# A minibinder against a GYD domain-containing protein

The starting design was an 85-residue minibinder that laid two helices against a largely helical, highly charged face of a GYD domain-containing protein. All structures and binding outcomes here are computational predictions, not measurements.

Target sequence: MGTYILISKLTPDGRKTIKERPGRIKEVDMELEKMGVKVLEQYATLGPYDFVNIVEAPDNETIGKVSVDLCSRGTVEIMTLAAISVDRFISALKSGKKSKPMSKPKKAKAAKPKSKRKR

Starting binder: GEKEFGRRFAAAVKAGDEAAIEALFDEADQYPTNKIKNVIYDVIDEEDFTDDELRRIKRLAEENDDGDDQFLIAVQVAVEYRLAQ

The two are predicted to dock like this:
Amino acid sequence: MGTYILISKLTPDGRKTIKERPGRIKEVDMELEKMGVKVLEQYATLGPYDFVNIVEAPDNETIGKVSVDLCSRGTVEIMTLAAISVDRFISALKSGKKSKPMSKPKKAKAAKPKSKRKR
Amino acid sequence: GEKEFGRRFAAAVKAGDEAAIEALFDEADQYPTNKIKNVIYDVIDEEDFTDDELRRIKRLAEENDDGDDQFLIAVQVAVEYRLAQ
């Protein structure tokens, strides 16, 4: 499992779709989940990009396949960042032993996926 | 084209014709995937389907989907979204 950040820019067709059917944003989230990509956080943004999604996926191949599928619709362009939490990055720099993790803002948030969906 | 596909899909669902619905799932491969996905999202959003009709669509899509069929995933998502409203 890996964490990825999807930075999205709507095309003119994408803007028309979202204006007419804003619920399509959540439909896409549900499609992603069926494809093995769980949306952890989602923000509409101002400026040169329109959405930022923090997602979890099993591997690079899964996220690459999803990115191609979403972009092929002609509604969005996506820049994908593979992400490492700062705590895990610090642990990696300290020669492979995991240091004590930093405190999280919310103790039980999203640490345990529901496994029954992958049966 | 794609809009006639949508009308035929709605008619098959209203008729309760499961074989016709499944034949239309197969026919969807003849269209560009993203165009036919948009058709199915629009049909399921706009047609006056009963909850039982929606559940039939979802069951048939699940039975025919091997987990990699982008059209049938969209069918399942469209039904799930509408039932949740």

Binder helix 3 supplied mostly polar contacts, to target R21, R24, E27, E31, D69, S72 and R73. Helix 5 lay along the target stretch from G23 to M35, and binder loop residue D68 paired with target K65.

Substitutions are always in the binder. Each mutant was built on, and compared with, the best design so far, called the template.

## Where helices 3 and 5 meet the target

The first mutant combined Y41→R and D42→N. Y41 had rested against target R24, E27 and E31, hydrogen-bonding to E31, while D42 formed salt bridges with target R21 and R24. The mutant ranked lower and had no reliable docked position. Losing the ring or the negative charge could have been responsible.

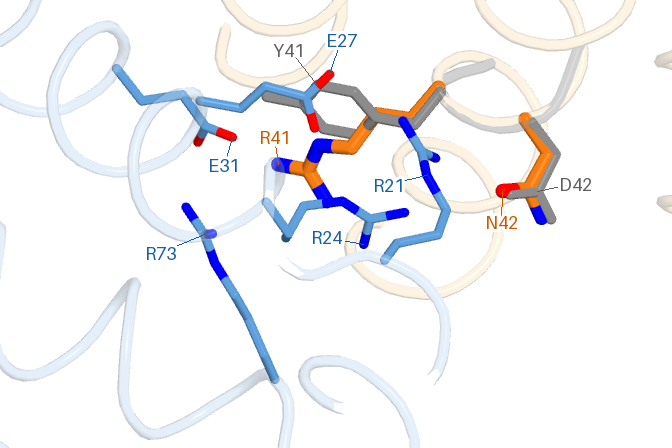
Y41→R and D42→N near target R21, R24, E27 and E31, with old side chains gray, new ones orange and target residues blue. Here and below, any dashes link polar atoms that lie close in one sampled model; the description keeps to bonds found in a majority of the models.

Next came Y41→W, V77→I and E80→R. Besides the tyrosine, these replaced a valine nestled among target E27, M30, E31 and K34, and a glutamate paired with K34. Binding was predicted to be worse, with the placement uncertain. An arginine facing that lysine may have turned attraction into repulsion.

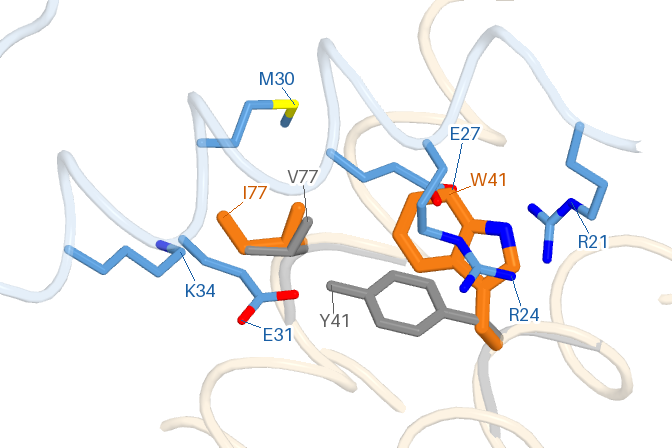
V77→I and Y41→W near target R24, E27, M30, E31 and K34.

D42→G, V77→M and E80→M changed the acid facing target R21 and R24, the valine beside target M30, and the acid facing target K34. The calculation disfavored the set and found no convincing complex. Giving up both acids' salt bridges was a plausible cost, and glycine also tends to destabilize helices.

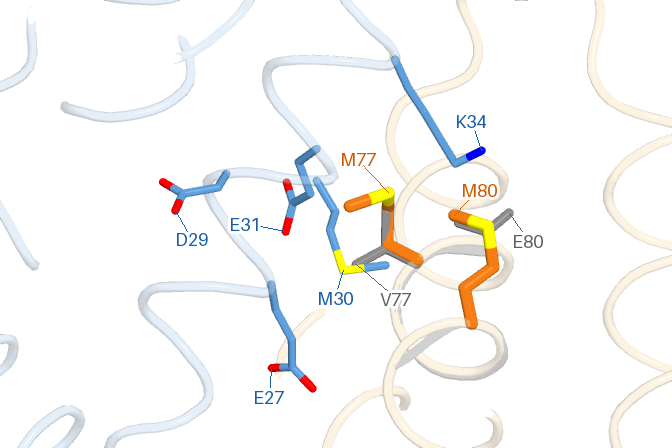
V77→M and E80→M beside target E27, M30, E31 and K34.

Another mutant carried Y41→F, I73→K and E80→F. Y41 had hydrogen-bonded to target E31, I73 had touched target E31 and K34, and E80 had paired with K34. These were expected to reduce affinity, and the binding mode was unresolved. Two polar partners were gone and a positive charge was introduced near K34, any of which might have mattered.

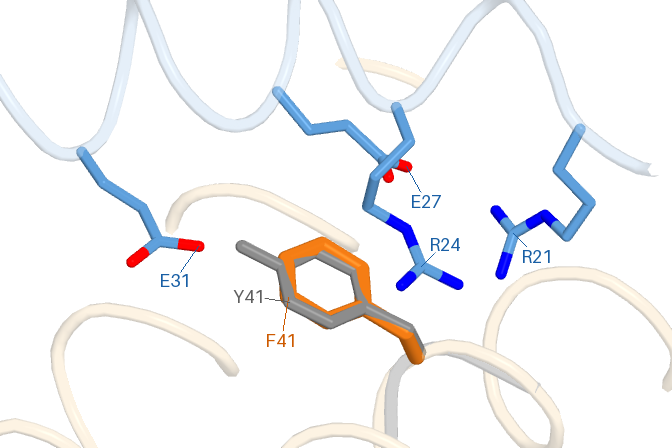
Y41→F among target R21, R24, E27 and E31.

V77→F and Y81→F altered only helix 5, where V77 sat against target E27, M30, E31 and K34, and Y81 covered target G23, E27 and M30. The pair was predicted to be harmful. No dependable structure showed why, though a phenyl ring may have been too large for the valine's space.

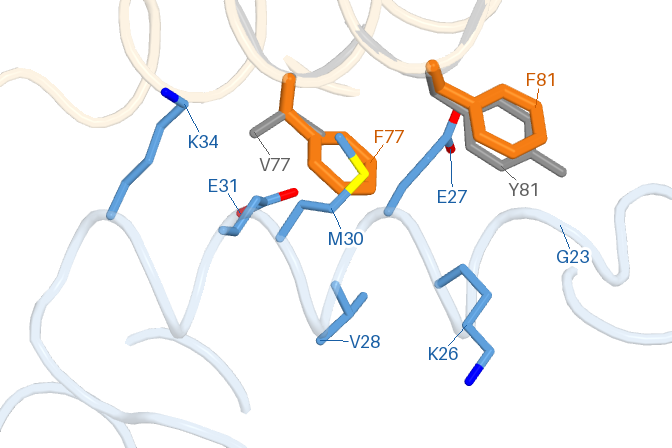
V77→F and Y81→F along target G23, E27, M30, E31 and K34.

## The arginine-rich patch and the interface edges

N34→R, Y41→R and Y81→R were tried together. Binder N34 had hydrogen-bonded to target S72 and touched R73, and both tyrosines had contacted target E27. This mutant ranked lower, without a credible docking. The added positive charge may have suited the nearby target arginines poorly.

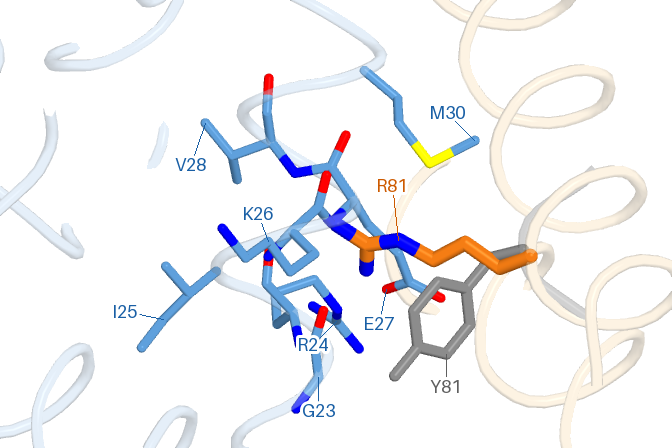
Y81→R near target G23, R24, E27 and M30.

N34→H with Y41→F changed the hydrogen-bond partners of target S72 and E31, respectively. The calculation disfavored this mutant and left its placement in doubt. Phenylalanine keeps the ring but lacks the hydroxyl, so the result was consistent with that group being useful, although the histidine could equally have been the cause.

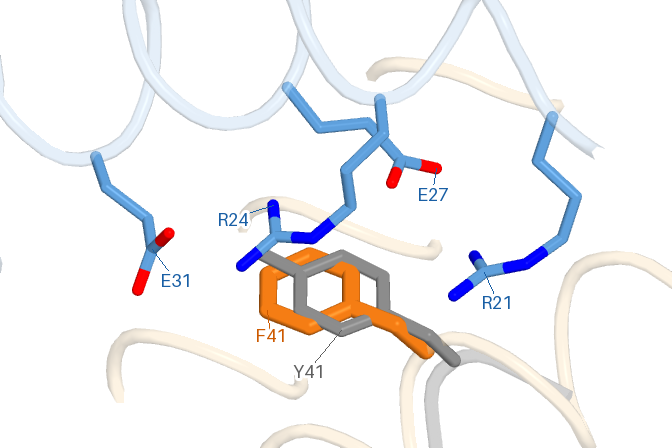
Y41→F with target R21, R24, E27 and E31.

N38→G and Y41→R replaced an asparagine hydrogen-bonded to target R24 and the tyrosine lying against that same arginine. Lower affinity was expected, and no clear binding mode emerged. A more flexible helix, loss of the tyrosine's contacts, or both could account for it.

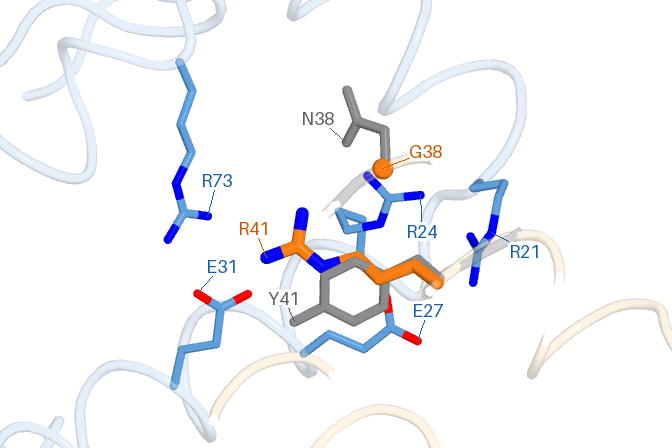
Y41→R and N38→G near target R21, R24, E27, E31 and R73.

D45→L and Y81→S affected an aspartate touching target R21 and the ring over target G23, E27 and M30. The mutant was predicted to bind worse and could not be placed reliably. Serine may have offered too little surface to M30, while leucine removed a negative charge near an arginine.

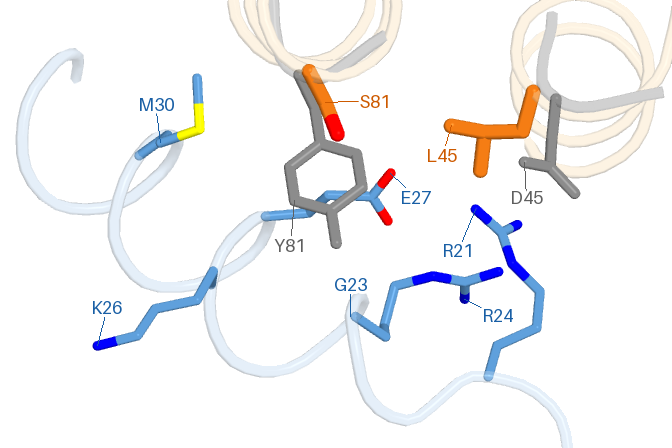
Y81→S and D45→L with target R21, G23, E27 and M30.

## Around target E31 and R73

The next mutant contained K37→R, Q76→N and E80→R. K37 had formed salt bridges with target E31 and D69 while sitting close to the like-charged R73; Q76 and E80 had both contacted target K34. It ranked lower, with an uncertain geometry. Arginine retained the positive charge near R73, and the other two substitutions probably disturbed the contacts with K34.

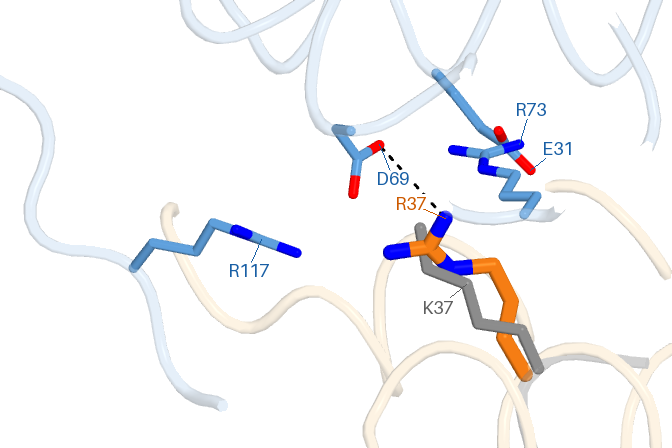
K37→R near target E31, D69 and R73.

K37→Q, Y41→D and Q70→F replaced the lysine and tyrosine that bonded to target E31, plus a glutamine touching target M35. Together they were predicted to be harmful, and no trustworthy complex resulted. Aspartate at 41 would put an acid beside target E27 and E31, a likely source of repulsion.

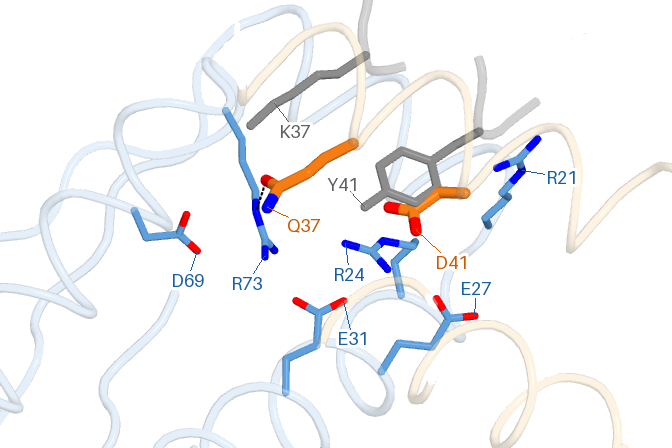
Y41→D and K37→Q with target R24, E27, E31, D69 and R73.

N34→E was then paired with Y41→D, changing the asparagine next to target S72 and R73 and the tyrosine over target R24, E27 and E31. Predicted binding was worse, and the docking was again doubtful. The short acid at 41 remained a suspect, though this pair could not separate the two effects.

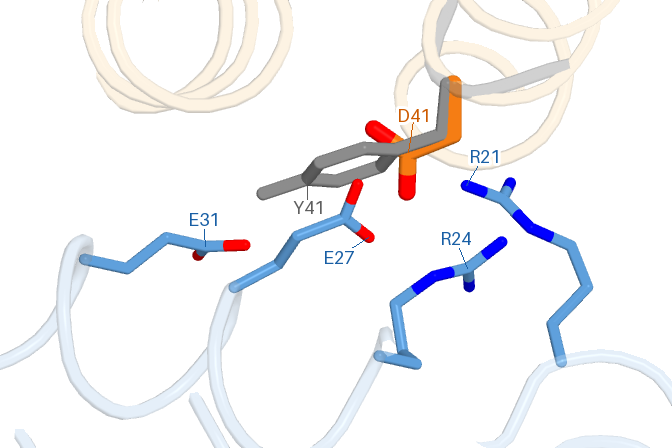
Y41→D beside target R21, R24, E27 and E31.

N34→E was also combined with Y81→L. The asparagine had contacted target S72 and R73, and the tyrosine target G23, E27 and M30. This mutant ranked higher and became the template, carrying both substitutions forward.

Binder E34 formed salt bridges with target R24 and R73, while L81 kept contact with target E27 and M30. Elsewhere, binder N38 and Y41 lost their contacts with target R24, V77 lost target E27, and K37 came close to the like-charged R24. An acid between two arginines and a leucine against methionine both made chemical sense, but neither was tested alone. The result did point toward Y41→D as the liability in the preceding mutant.

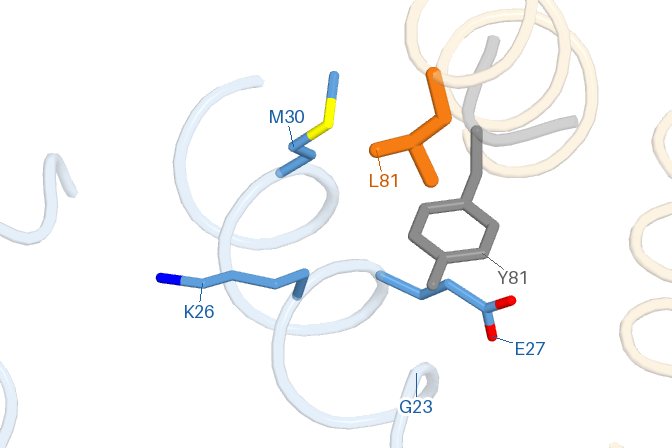
Y81→L beside target G23, K26, E27 and M30.

On this template, Y41→E and Q70→Y were tried. Y41 now touched target E27 and still hydrogen-bonded to E31, while Q70 hydrogen-bonded to target R73. The mutant was predicted to bind far worse and had no well-defined position on the target. Both original hydrogen-bonding side chains were gone, and another acid beside E27 and E31 was probably unwelcome.

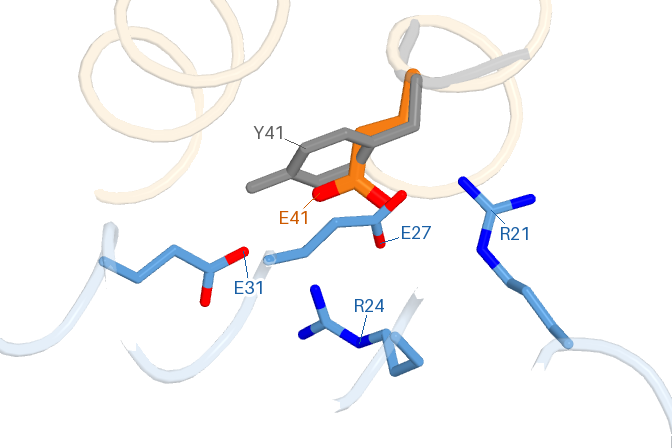
Y41→E near target R21, R24, E27 and E31.

K3→E, K37→L and E46→K came next. Binder K3, in helix 1, and E46, in helix 3, had no consistent target contacts. K37 paired with target E31 but lay near the positive R24 and R73. The combination was expected to enhance affinity greatly, and all three substitutions entered the template.

L37 lay against target R73, while E3 and K46 still made no lasting contact. Binder E34 gained a contact with target T75 and Q70 one with target D69, whereas the salt bridges from E34 to target R73 and from D42 to target R21 disappeared. Leucine plausibly relieved repulsion and offered a nonpolar surface to the arginine's hydrocarbon stem. Indirect effects from the other two substitutions could not be excluded.

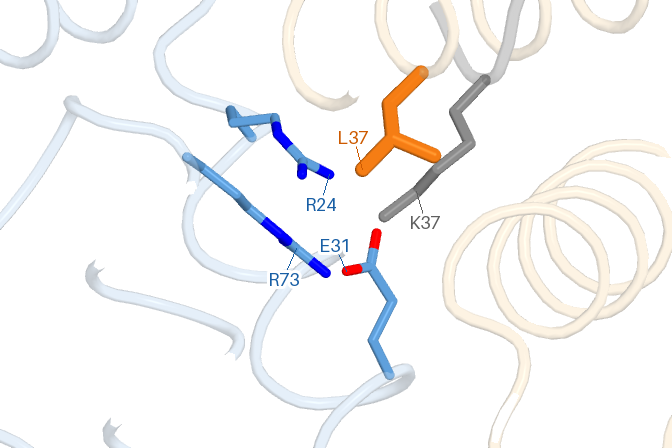
K37→L among target R24, E31 and R73.

N38→P and Y41→L followed. N38 only grazed target R21, whereas Y41 lay against target E27 and E31 and kept its hydrogen bond to E31. This mutant ranked far lower, with no believable docked arrangement. Proline may have disrupted helix 3, and leucine could not supply the hydrogen bond.

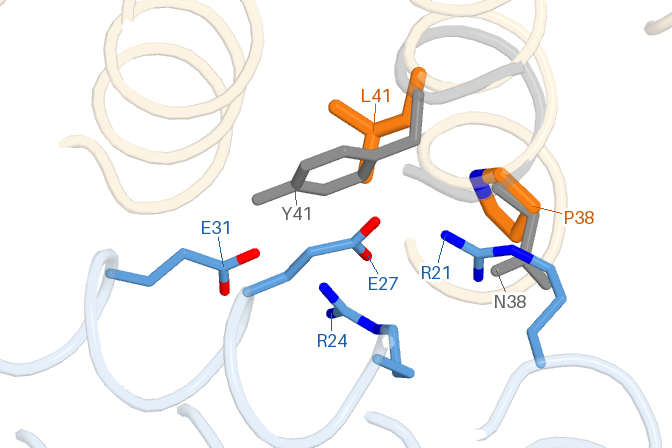
Y41→L and N38→P near target R21, R24, E27 and E31.

## The whole interface

The best design carried K3→E, N34→E, K37→L, E46→K and Y81→L. It ranked far higher than the start, and its interface was predicted with confidence.

Final binder: GEEEFGRRFAAAVKAGDEAAIEALFDEADQYPTEKILNVIYDVIDKEDFTDDELRRIKRLAEENDDGDDQFLIAVQVAVELRLAQ

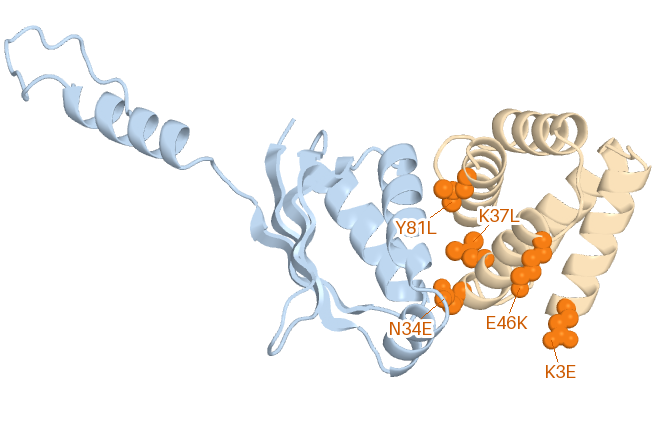
The final complex, with the target pale blue, the binder pale orange and side chains that differ from the start as orange spheres.

On helix 3, the predictions favored keeping Y41, with its ring against target E27 and E31 and its hydrogen bond to E31. Every mutant replacing it, whether with R, W, F, D, E or L, ranked lower, though each also carried other substitutions. Beside target R73, the favored design had leucine at 37 and glutamate at 34. That glutamate ended up touching target R73 and T75 without a salt bridge, so charge pairing alone may not explain its place.

On helix 5, the predictions favored aliphatic side chains, I73, V77 and L81, over the strip formed by target M30, E31, K34 and M35. Polar residues bordered them: binder Q76 and E80 at target K34, Q70 at target D69 and R73, and loop residue D68 at target K65. Positions 68, 70, 73, 76, 77 and 80 were simply retained, so they were not shown to be optimal.

Since substitutions always came in groups, the warnings are tentative. The predictions argued against acids at 41, positive charge near the target's arginines or K34, larger side chains at 77, losing the acid at 80, and glycine or proline within helix 3.